# Fitting a minibinder to a plant PH domain

A tyrosine, flanked by an aspartate and an isoleucine, marks one loop of the PH domain of Pleckstrin homology domain-containing protein 1 from Arabidopsis thaliana. This domain is the target for a helical minibinder of 81 residues. All structures and changes in binding described here come from computation, with nothing measured at the bench.

Target sequence: NPERSGWLTKQGDYIKTWRRRWFVLKRGKLLWFKDQAAAGIRGSTPRGVISVGDCLTVKGAEDVVNKPFAFELSSGSYTMFFIADNEKEKEEWINSIGRSIV

Starting binder: DVDETNFPPAVEARVRRVVARRARRAVKRYGAERARRLADARHRRVRRYPGPAVDPDDRREFLRVLRLMMEMIDRGEAGAQ

Structure prediction before any mutation:
Amino acid sequence: NPERSGWLTKQGDYIKTWRRRWFVLKRGKLLWFKDQAAAGIRGSTPRGVISVGDCLTVKGAEDVVNKPFAFELSSGSYTMFFIADNEKEKEEWINSIGRSIV
Amino acid sequence: DVDETNFPPAVEARVRRVVARRARRAVKRYGAERARRLADARHRRVRRYPGPAVDPDDRREFLRVLRLMMEMIDRGEAGAQ
């Protein structure tokens, strides 16, 4: 059972395109899929995966990307940016991911 | 695959602006020949080593960006703006 799942809009790794993805946080990993159906298929390959234990910080980023409800997840080698659907979802994602870092 | 079709229309205008800006900066900094070689080397590296954390859609988009950048440099479109 995942600690949290739901839609987030993630900034692209190379071109700063914003893509909506279904995210799943479980067992210290953050995975994302094209949609919820893809995440429900056993053995499906996620569009991406990171180990949250390698991350250093998770915090608000509205001023950084100029988008409401934005937050960032940083490691020593990369920073990822996300947009939640509202303030509550943003805070809940930050809290859930933060608990997985510690 | 990595040689997918063109970007969707809503994305293409933004991508073309980004590519033109990047190509012009690279040509100004390194010259057209070296800028072309650096883009090609980056294209080969990304194609060969996508990495487990890299979203395949982002990788495909970036490969297309690098190809378009090389094409702009080859046509001289990045130098005399």

Each variant is built on the parent, the best design so far, and compared with it. Substitutions always refer to the binder.

## Variant 1

What does D57→T/R59→H do in helix 3?

Predicted binding is weaker. The pair removes an acid and an arginine, but neither parent nor variant has a reliable placement on the target, so contacts cannot explain the loss.

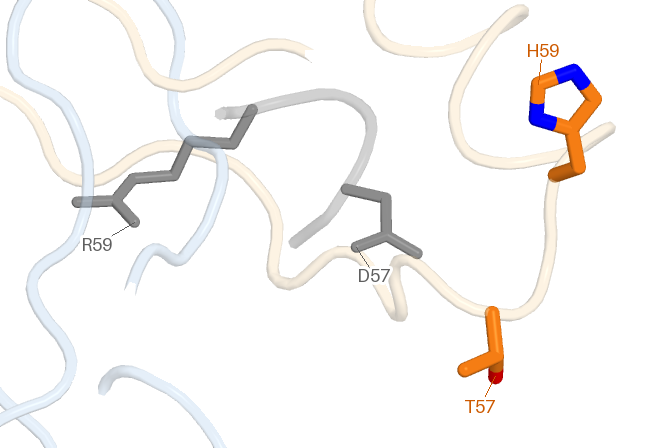
D57→T/R59→H, with the old binder laid onto the new pose; old side chains are gray, new ones orange and target residues blue, though none is near enough to appear here. In every panel, a dashed line is a polar contact in that particular model; the description keeps to bonds found in a majority of the models.

## Variant 2

How does R22→Y in helix 1 fare?

It is predicted to be neutral. Trading a flexible cation for an aromatic ring leaves the binding mode uncertain, and the parent stays.

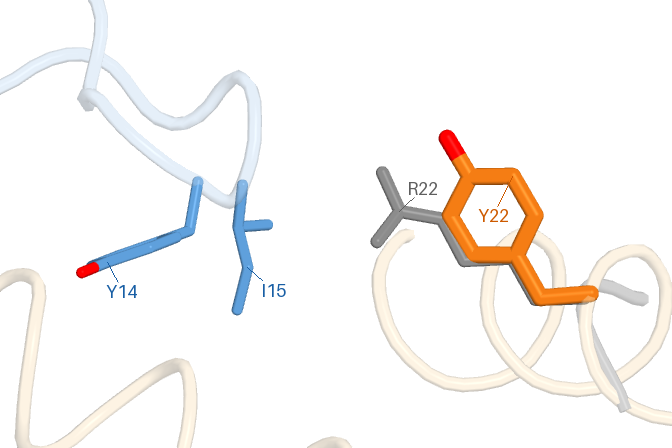
R22→Y with target Y14 and I15.

## Variant 3

What follows from D58→L in helix 3?

The variant underperforms in silico. Leucine branches like aspartate but has neither its charge nor its hydrogen-bond acceptors. Without a dependable model of either complex, no particular contact can be blamed.

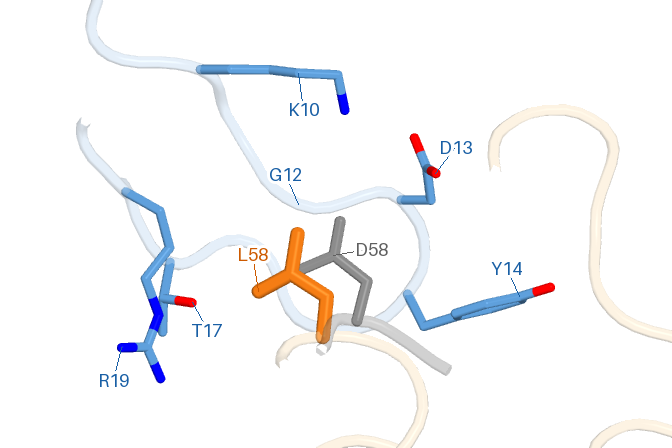
D58→L with target G12, D13, Y14, T17 and R19.

## Variant 4

How does helix 3 respond to P56→Y/F62→M?

The pair is predicted to be deleterious. It removes a rigid proline at the start of the helix and an aromatic ring farther along. The docking remains unclear, and the two effects cannot be separated.

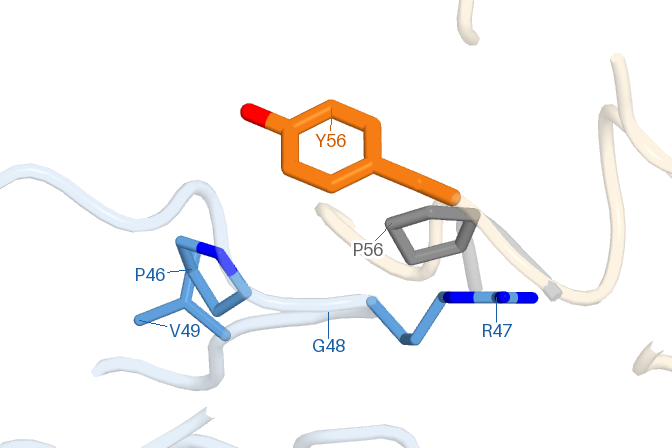
P56→Y with target P46, R47, G48 and V49, the old binder overlaid on the new pose.

## Variant 5

What is the effect of D58→I?

Predicted binding weakens. Isoleucine is nonpolar and branches close to the backbone. Together with the leucine result, this suggests that position 58 needs something other than hydrophobic bulk, although no trustworthy interface shows what.

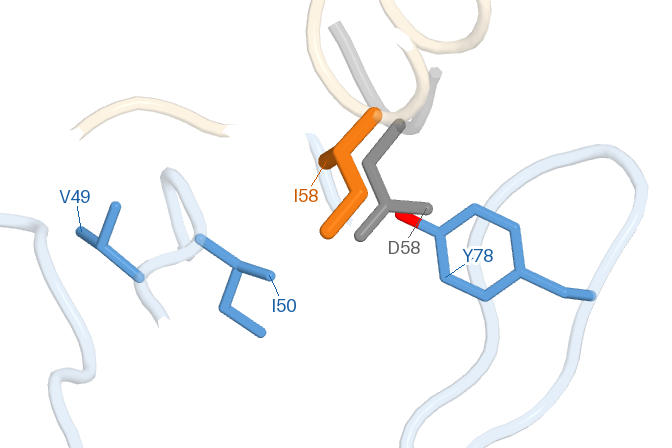
D58→I with target V49, I50 and Y78, the old binder overlaid on the new pose.

## Variant 6

What happens with P52→R/D55→T, in the loop before helix 3?

This variant underperforms the parent in silico. The loop becomes more positive and probably more flexible, but its position on the target is unresolved, leaving the cause open.

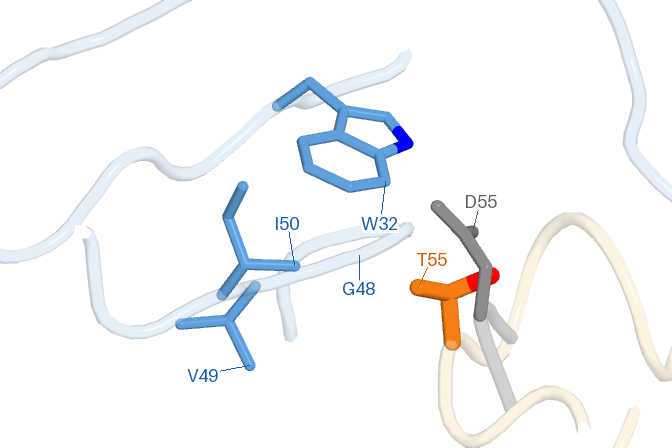
D55→T with target W32, G48, V49 and I50, the old binder superposed on the new pose.

## Variant 7

Where does D58→E rank?

Predicted binding is weaker than the parent's. Glutamate keeps the charge and adds one methylene, so side-chain length may matter here. The modelled complex is too uncertain to confirm that.

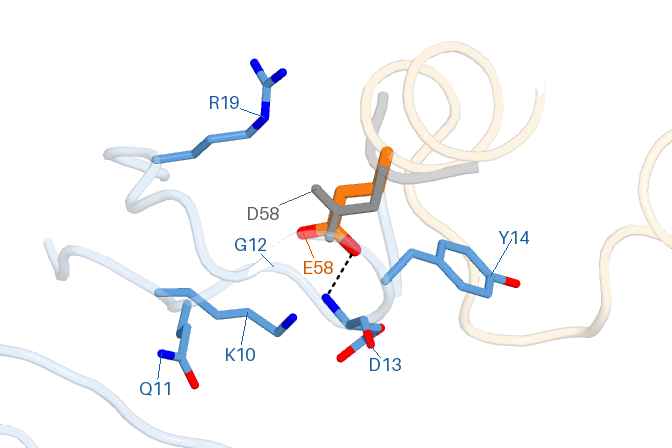
D58→E with target K10, Q11, G12, D13, Y14 and R19.

## Variant 8

What does the loop substitution D55→M do?

It is predicted to be deleterious. An aspartate just before a helix can cap its first turn, which methionine does poorly. That is only a possible reason, since neither design settles into a clear binding mode.

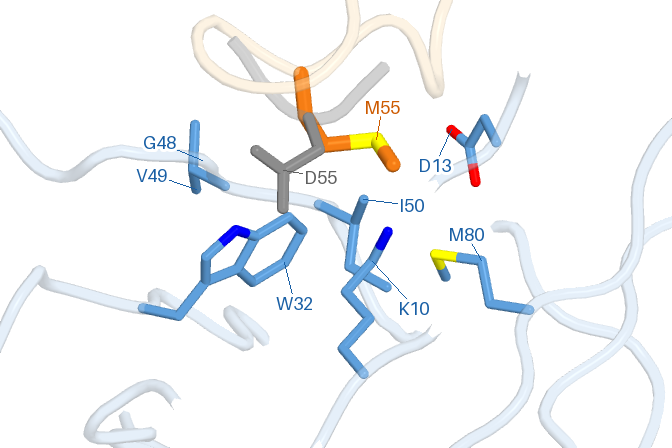
D55→M with target D13, W32, V49, I50 and M80, the old binder superposed on the new pose.

## Variant 9

How does D58→F compare with the parent?

It underperforms in silico, again with no reliable contacts to inspect. Aspartate now ranks above two aliphatic residues, an aromatic one and a longer acid, suggesting a role for a short, polar side chain.

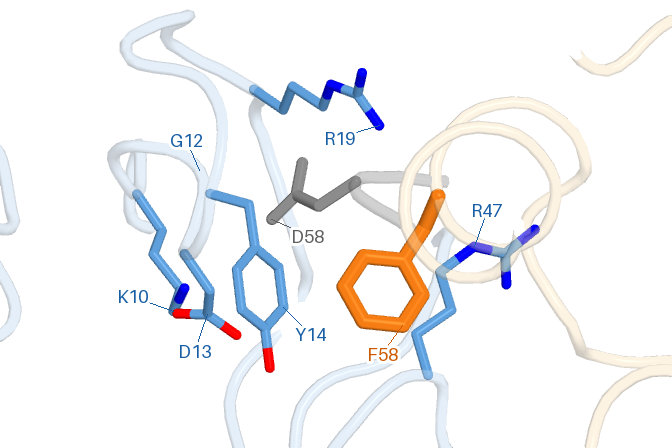
D58→F with target G12, D13, Y14, R19 and R47.

## Variant 10

What comes of A53→N in the binder's loop?

Predicted binding is about the same, so the parent is retained. The variant can be placed on the target, but N53 only grazes target D13, W32, V49 and I50. Its short amide probably reaches too little surface to help.

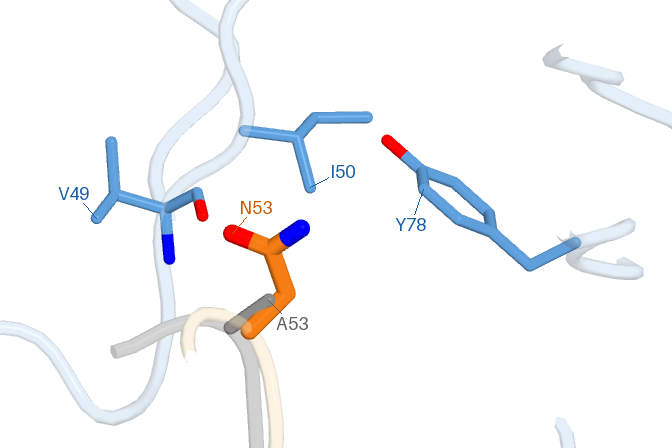
A53→N with target V49, I50 and Y78.

## Variant 11

What does A53→R/F62→Y do across the loop and helix 3?

Predicted binding is far stronger, and this variant becomes the parent. Where the starting design has no clear placement, binder R53 now forms a salt bridge with target D13 and lies against target I50 and Y78. Binder Y62 rests on target Y14 and I15.

Arginine plausibly suits its mixed patch by offering both a charged tip and a long hydrocarbon stem, while tyrosine presents a broad ring to the target's loop. Because the substitutions arrive together, neither can take sole credit.

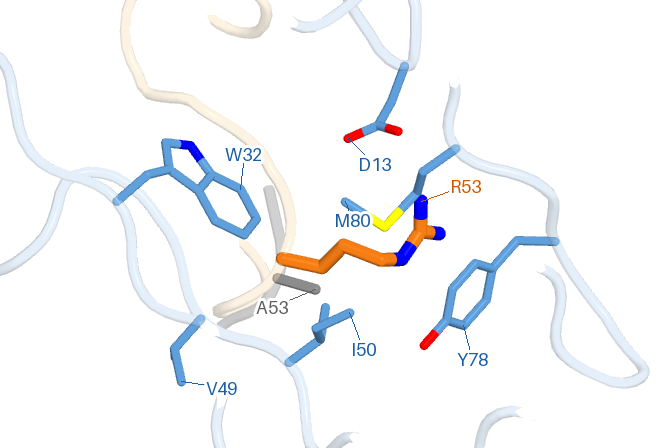
A53→R with target D13, W32, V49, I50, Y78 and M80.

## Variant 12

How does D57→N/Y62→E affect the new parent?

The pair is predicted to be strongly deleterious. In the parent, binder D57 leans against target R19 and forms salt bridges with target R21 and R47, while binder Y62 covers target Y14 and I15. The variant no longer docks convincingly. Asparagine removes the charge facing the arginines, and glutamate brings a charge to a largely nonpolar patch, so either could be responsible.

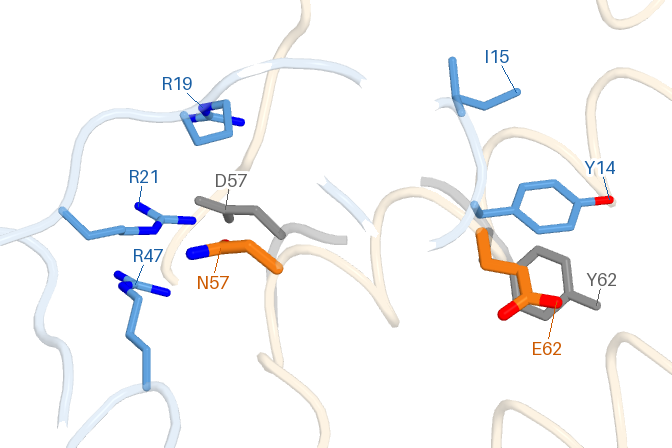
D57→N/Y62→E with target Y14, I15, R19, R21 and R47.

## Variant 13

What results from R53→H/D58→E?

Predicted binding is much weaker, and the binder's placement becomes uncertain. Histidine, shorter and mostly uncharged, is unlikely to match arginine's reach to target D13, I50 and Y78. The parent's D58 nestles against target G12, D13 and Y14 and hydrogen-bonds to the backbone of target D13, Y14 and I15, a fit glutamate may disturb. The pair alone cannot show which change matters more.

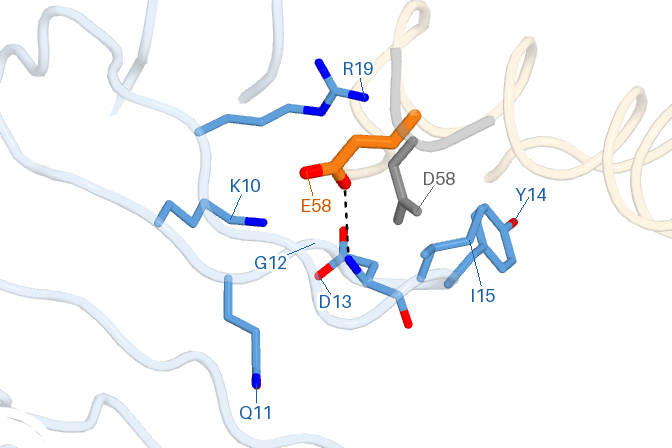
D58→E with target G12, D13, Y14, I15 and R19.

## Variant 14

What does D58→E do alone, with binder R53 in place?

It underperforms by a wide margin in silico. This one substitution is enough to lose the well-defined complex, in which binder D58 holds the backbone of the target's loop despite the nearby negative charge of target D13. Backbone hydrogen bonds demand precise geometry, so glutamate probably overshoots. The same reading fits leucine, isoleucine and phenylalanine, whose side chains cannot make these bonds at all.

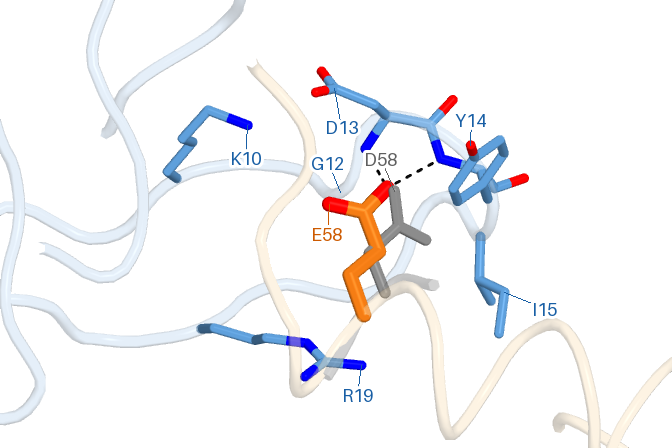
D58→E with target K10, G12, D13, Y14, I15 and R19.

## Variant 15

How does the charge reversal R53→D fare?

Predicted binding falls sharply. Arginine's salt bridge to target D13 and its contact with target I50 and Y78 give way to glancing contacts with target D13, W32, V49 and I50. Binder P52 also loses its backbone hydrogen bond to the backbone of target V49. Aspartate is probably too short to cover this patch and may be repelled by target D13.

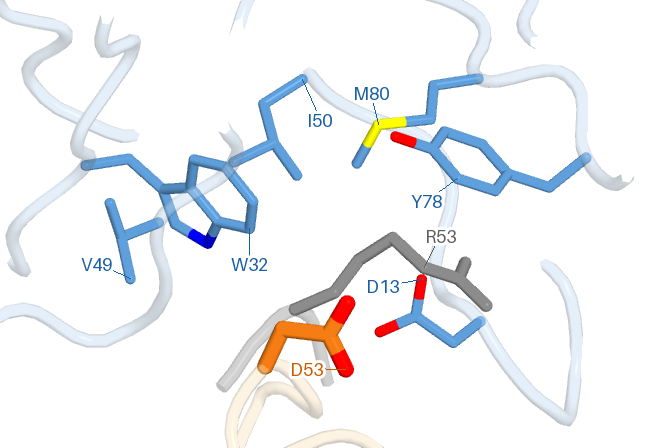
R53→D with target D13, W32, V49, I50, Y78 and M80.

## Variant 16

What is the effect of V19→A in helix 1?

The variant outperforms the parent in silico and replaces it. Neither valine nor alanine makes lasting contact with the target, and binder E61 loses a hydrogen bond to target T17, so the contacts do not explain the gain. Alanine's greater helix propensity or smaller size may help the binder's own fold.

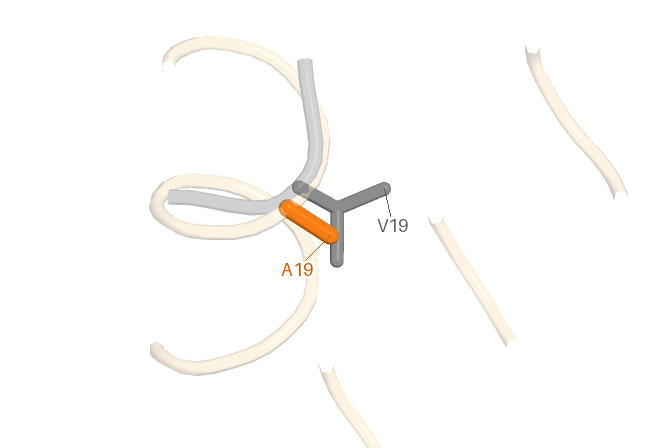
V19→A, with no target residue near enough to be drawn.

## Variant 17

What happens with R42→M/Y62→W in helices 2 and 3?

Predicted binding is far weaker. Binder R42 only brushes target Y14, and methionine keeps no consistent contact. Binder W62 still meets target Y14 but lacks tyrosine's contact with target I15.

Elsewhere, binder R22 and D58 both lose hydrogen bonds to the backbone of target Y14. Binder D58 also stops resting against target D13 and gains a salt bridge with target R19. The larger ring may unseat the binder from the loop, although a contribution from R42→M cannot be excluded.

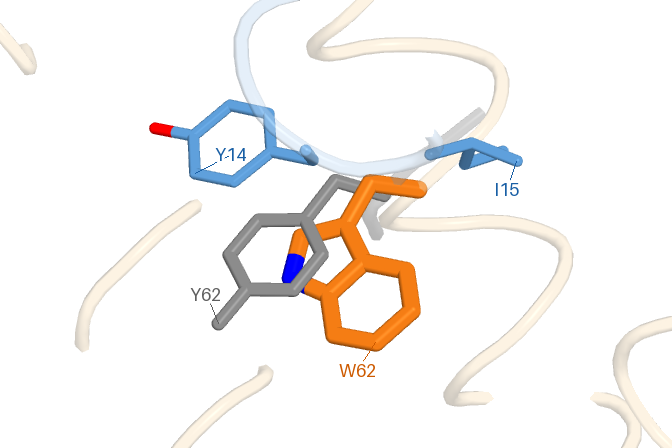
Y62→W with target Y14 and I15.

## Variant 18

How does the binder's loop respond to G51→N?

The substitution is predicted to be beneficial and is carried forward. Glycine has no persistent target contact, and asparagine only skims target Y14. Binder V54 gains contact with target D13, while binder R53 loses its salt bridge to that residue. Replacing a flexible glycine may settle the loop into a better fit, and the salt bridge appears dispensable in this setting.

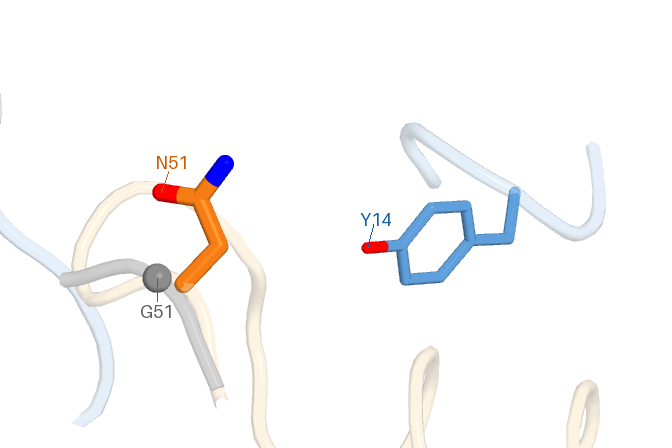
G51→N with target Y14.

## Variant 19

What does V54→M/R59→M do in the loop and helix 3?

It underperforms heavily in silico. Binder V54 sits against target D13 and Y14, whereas M54 keeps only the tyrosine contact, and position 59 loses its faint contact with that tyrosine. The backbone bond between binder P52 and target V49 disappears, as do the bonds from binder D58 to the backbone of target Y14 and I15.

In exchange, target R19 gains a hydrogen bond with the backbone of binder D57 and a salt bridge with binder D58, and binder E61 regains its bond to target T17. These apparently fail to compensate, and the shift cannot be assigned to either methionine alone.

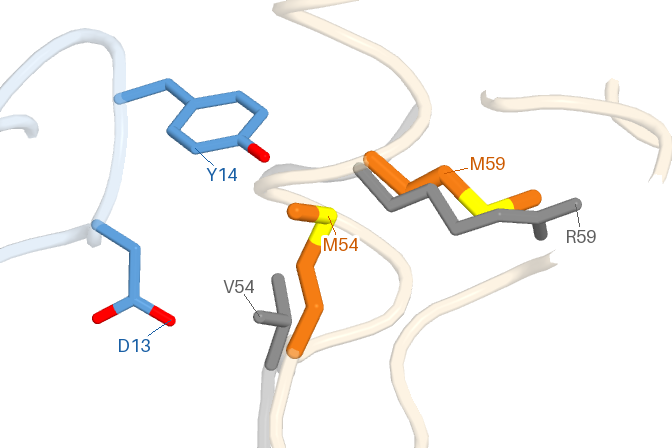
V54→M/R59→M with target D13 and Y14.

## What this target wants from a binder

The best design of the series is variant 18, which carries V19→A/G51→N/A53→R/F62→Y. Its predicted binding is far stronger than the starting design's, and its modelled interface is well defined.

Final binder: DVDETNFPPAVEARVRRVAARRARRAVKRYGAERARRLADARHRRVRRYPNPRVDPDDRREYLRVLRLMMEMIDRGEAGAQ

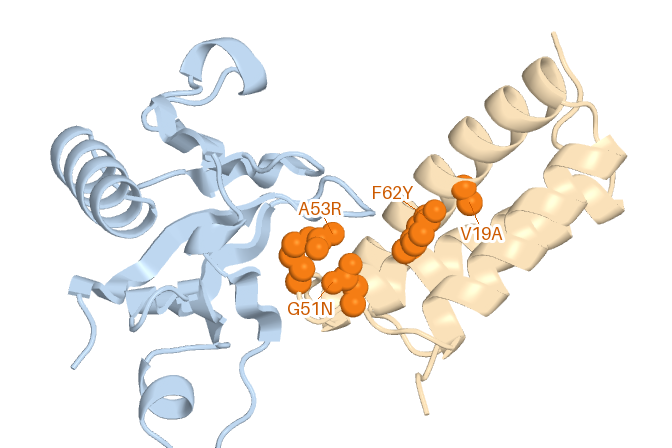
The final complex, with the target pale blue, the binder pale orange and side chains that differ from the start as orange spheres.

The predictions favor a close grip on the target's loop from G12 to I15. Binder position 58 needs aspartate, whose short side chain hydrogen-bonds to that loop's backbone. Binder V54, Y62 and V65 lie against the loop, and binder R22 bonds to the backbone of target Y14. Tyrosine is the favored residue at position 62, though it is never changed in isolation.

Along the target's strands, the preferred design sets acids against arginines: binder D55 and D57 pair with target R21 and R47, and binder E61 with target R19. Binder D55 also hydrogen-bonds to target W32. Binder position 53 favors arginine, probably for its reach across target I50, Y78 and M80, beside the backbone link from binder P52 to target V49. Alanine at binder position 19 and asparagine at 51 seem to help indirectly.

The predictions argue against lengthening D58 or making it nonpolar, replacing D55 with methionine, and putting an acid at position 53. Paired substitutions also caution against neutralizing D57, enlarging V54, or placing glutamate or tryptophan at position 62. Both variants that trade backbone hydrogen bonds at the target's loop for a salt bridge to target R19 have much weaker predicted binding, so those backbone bonds look the most worth preserving.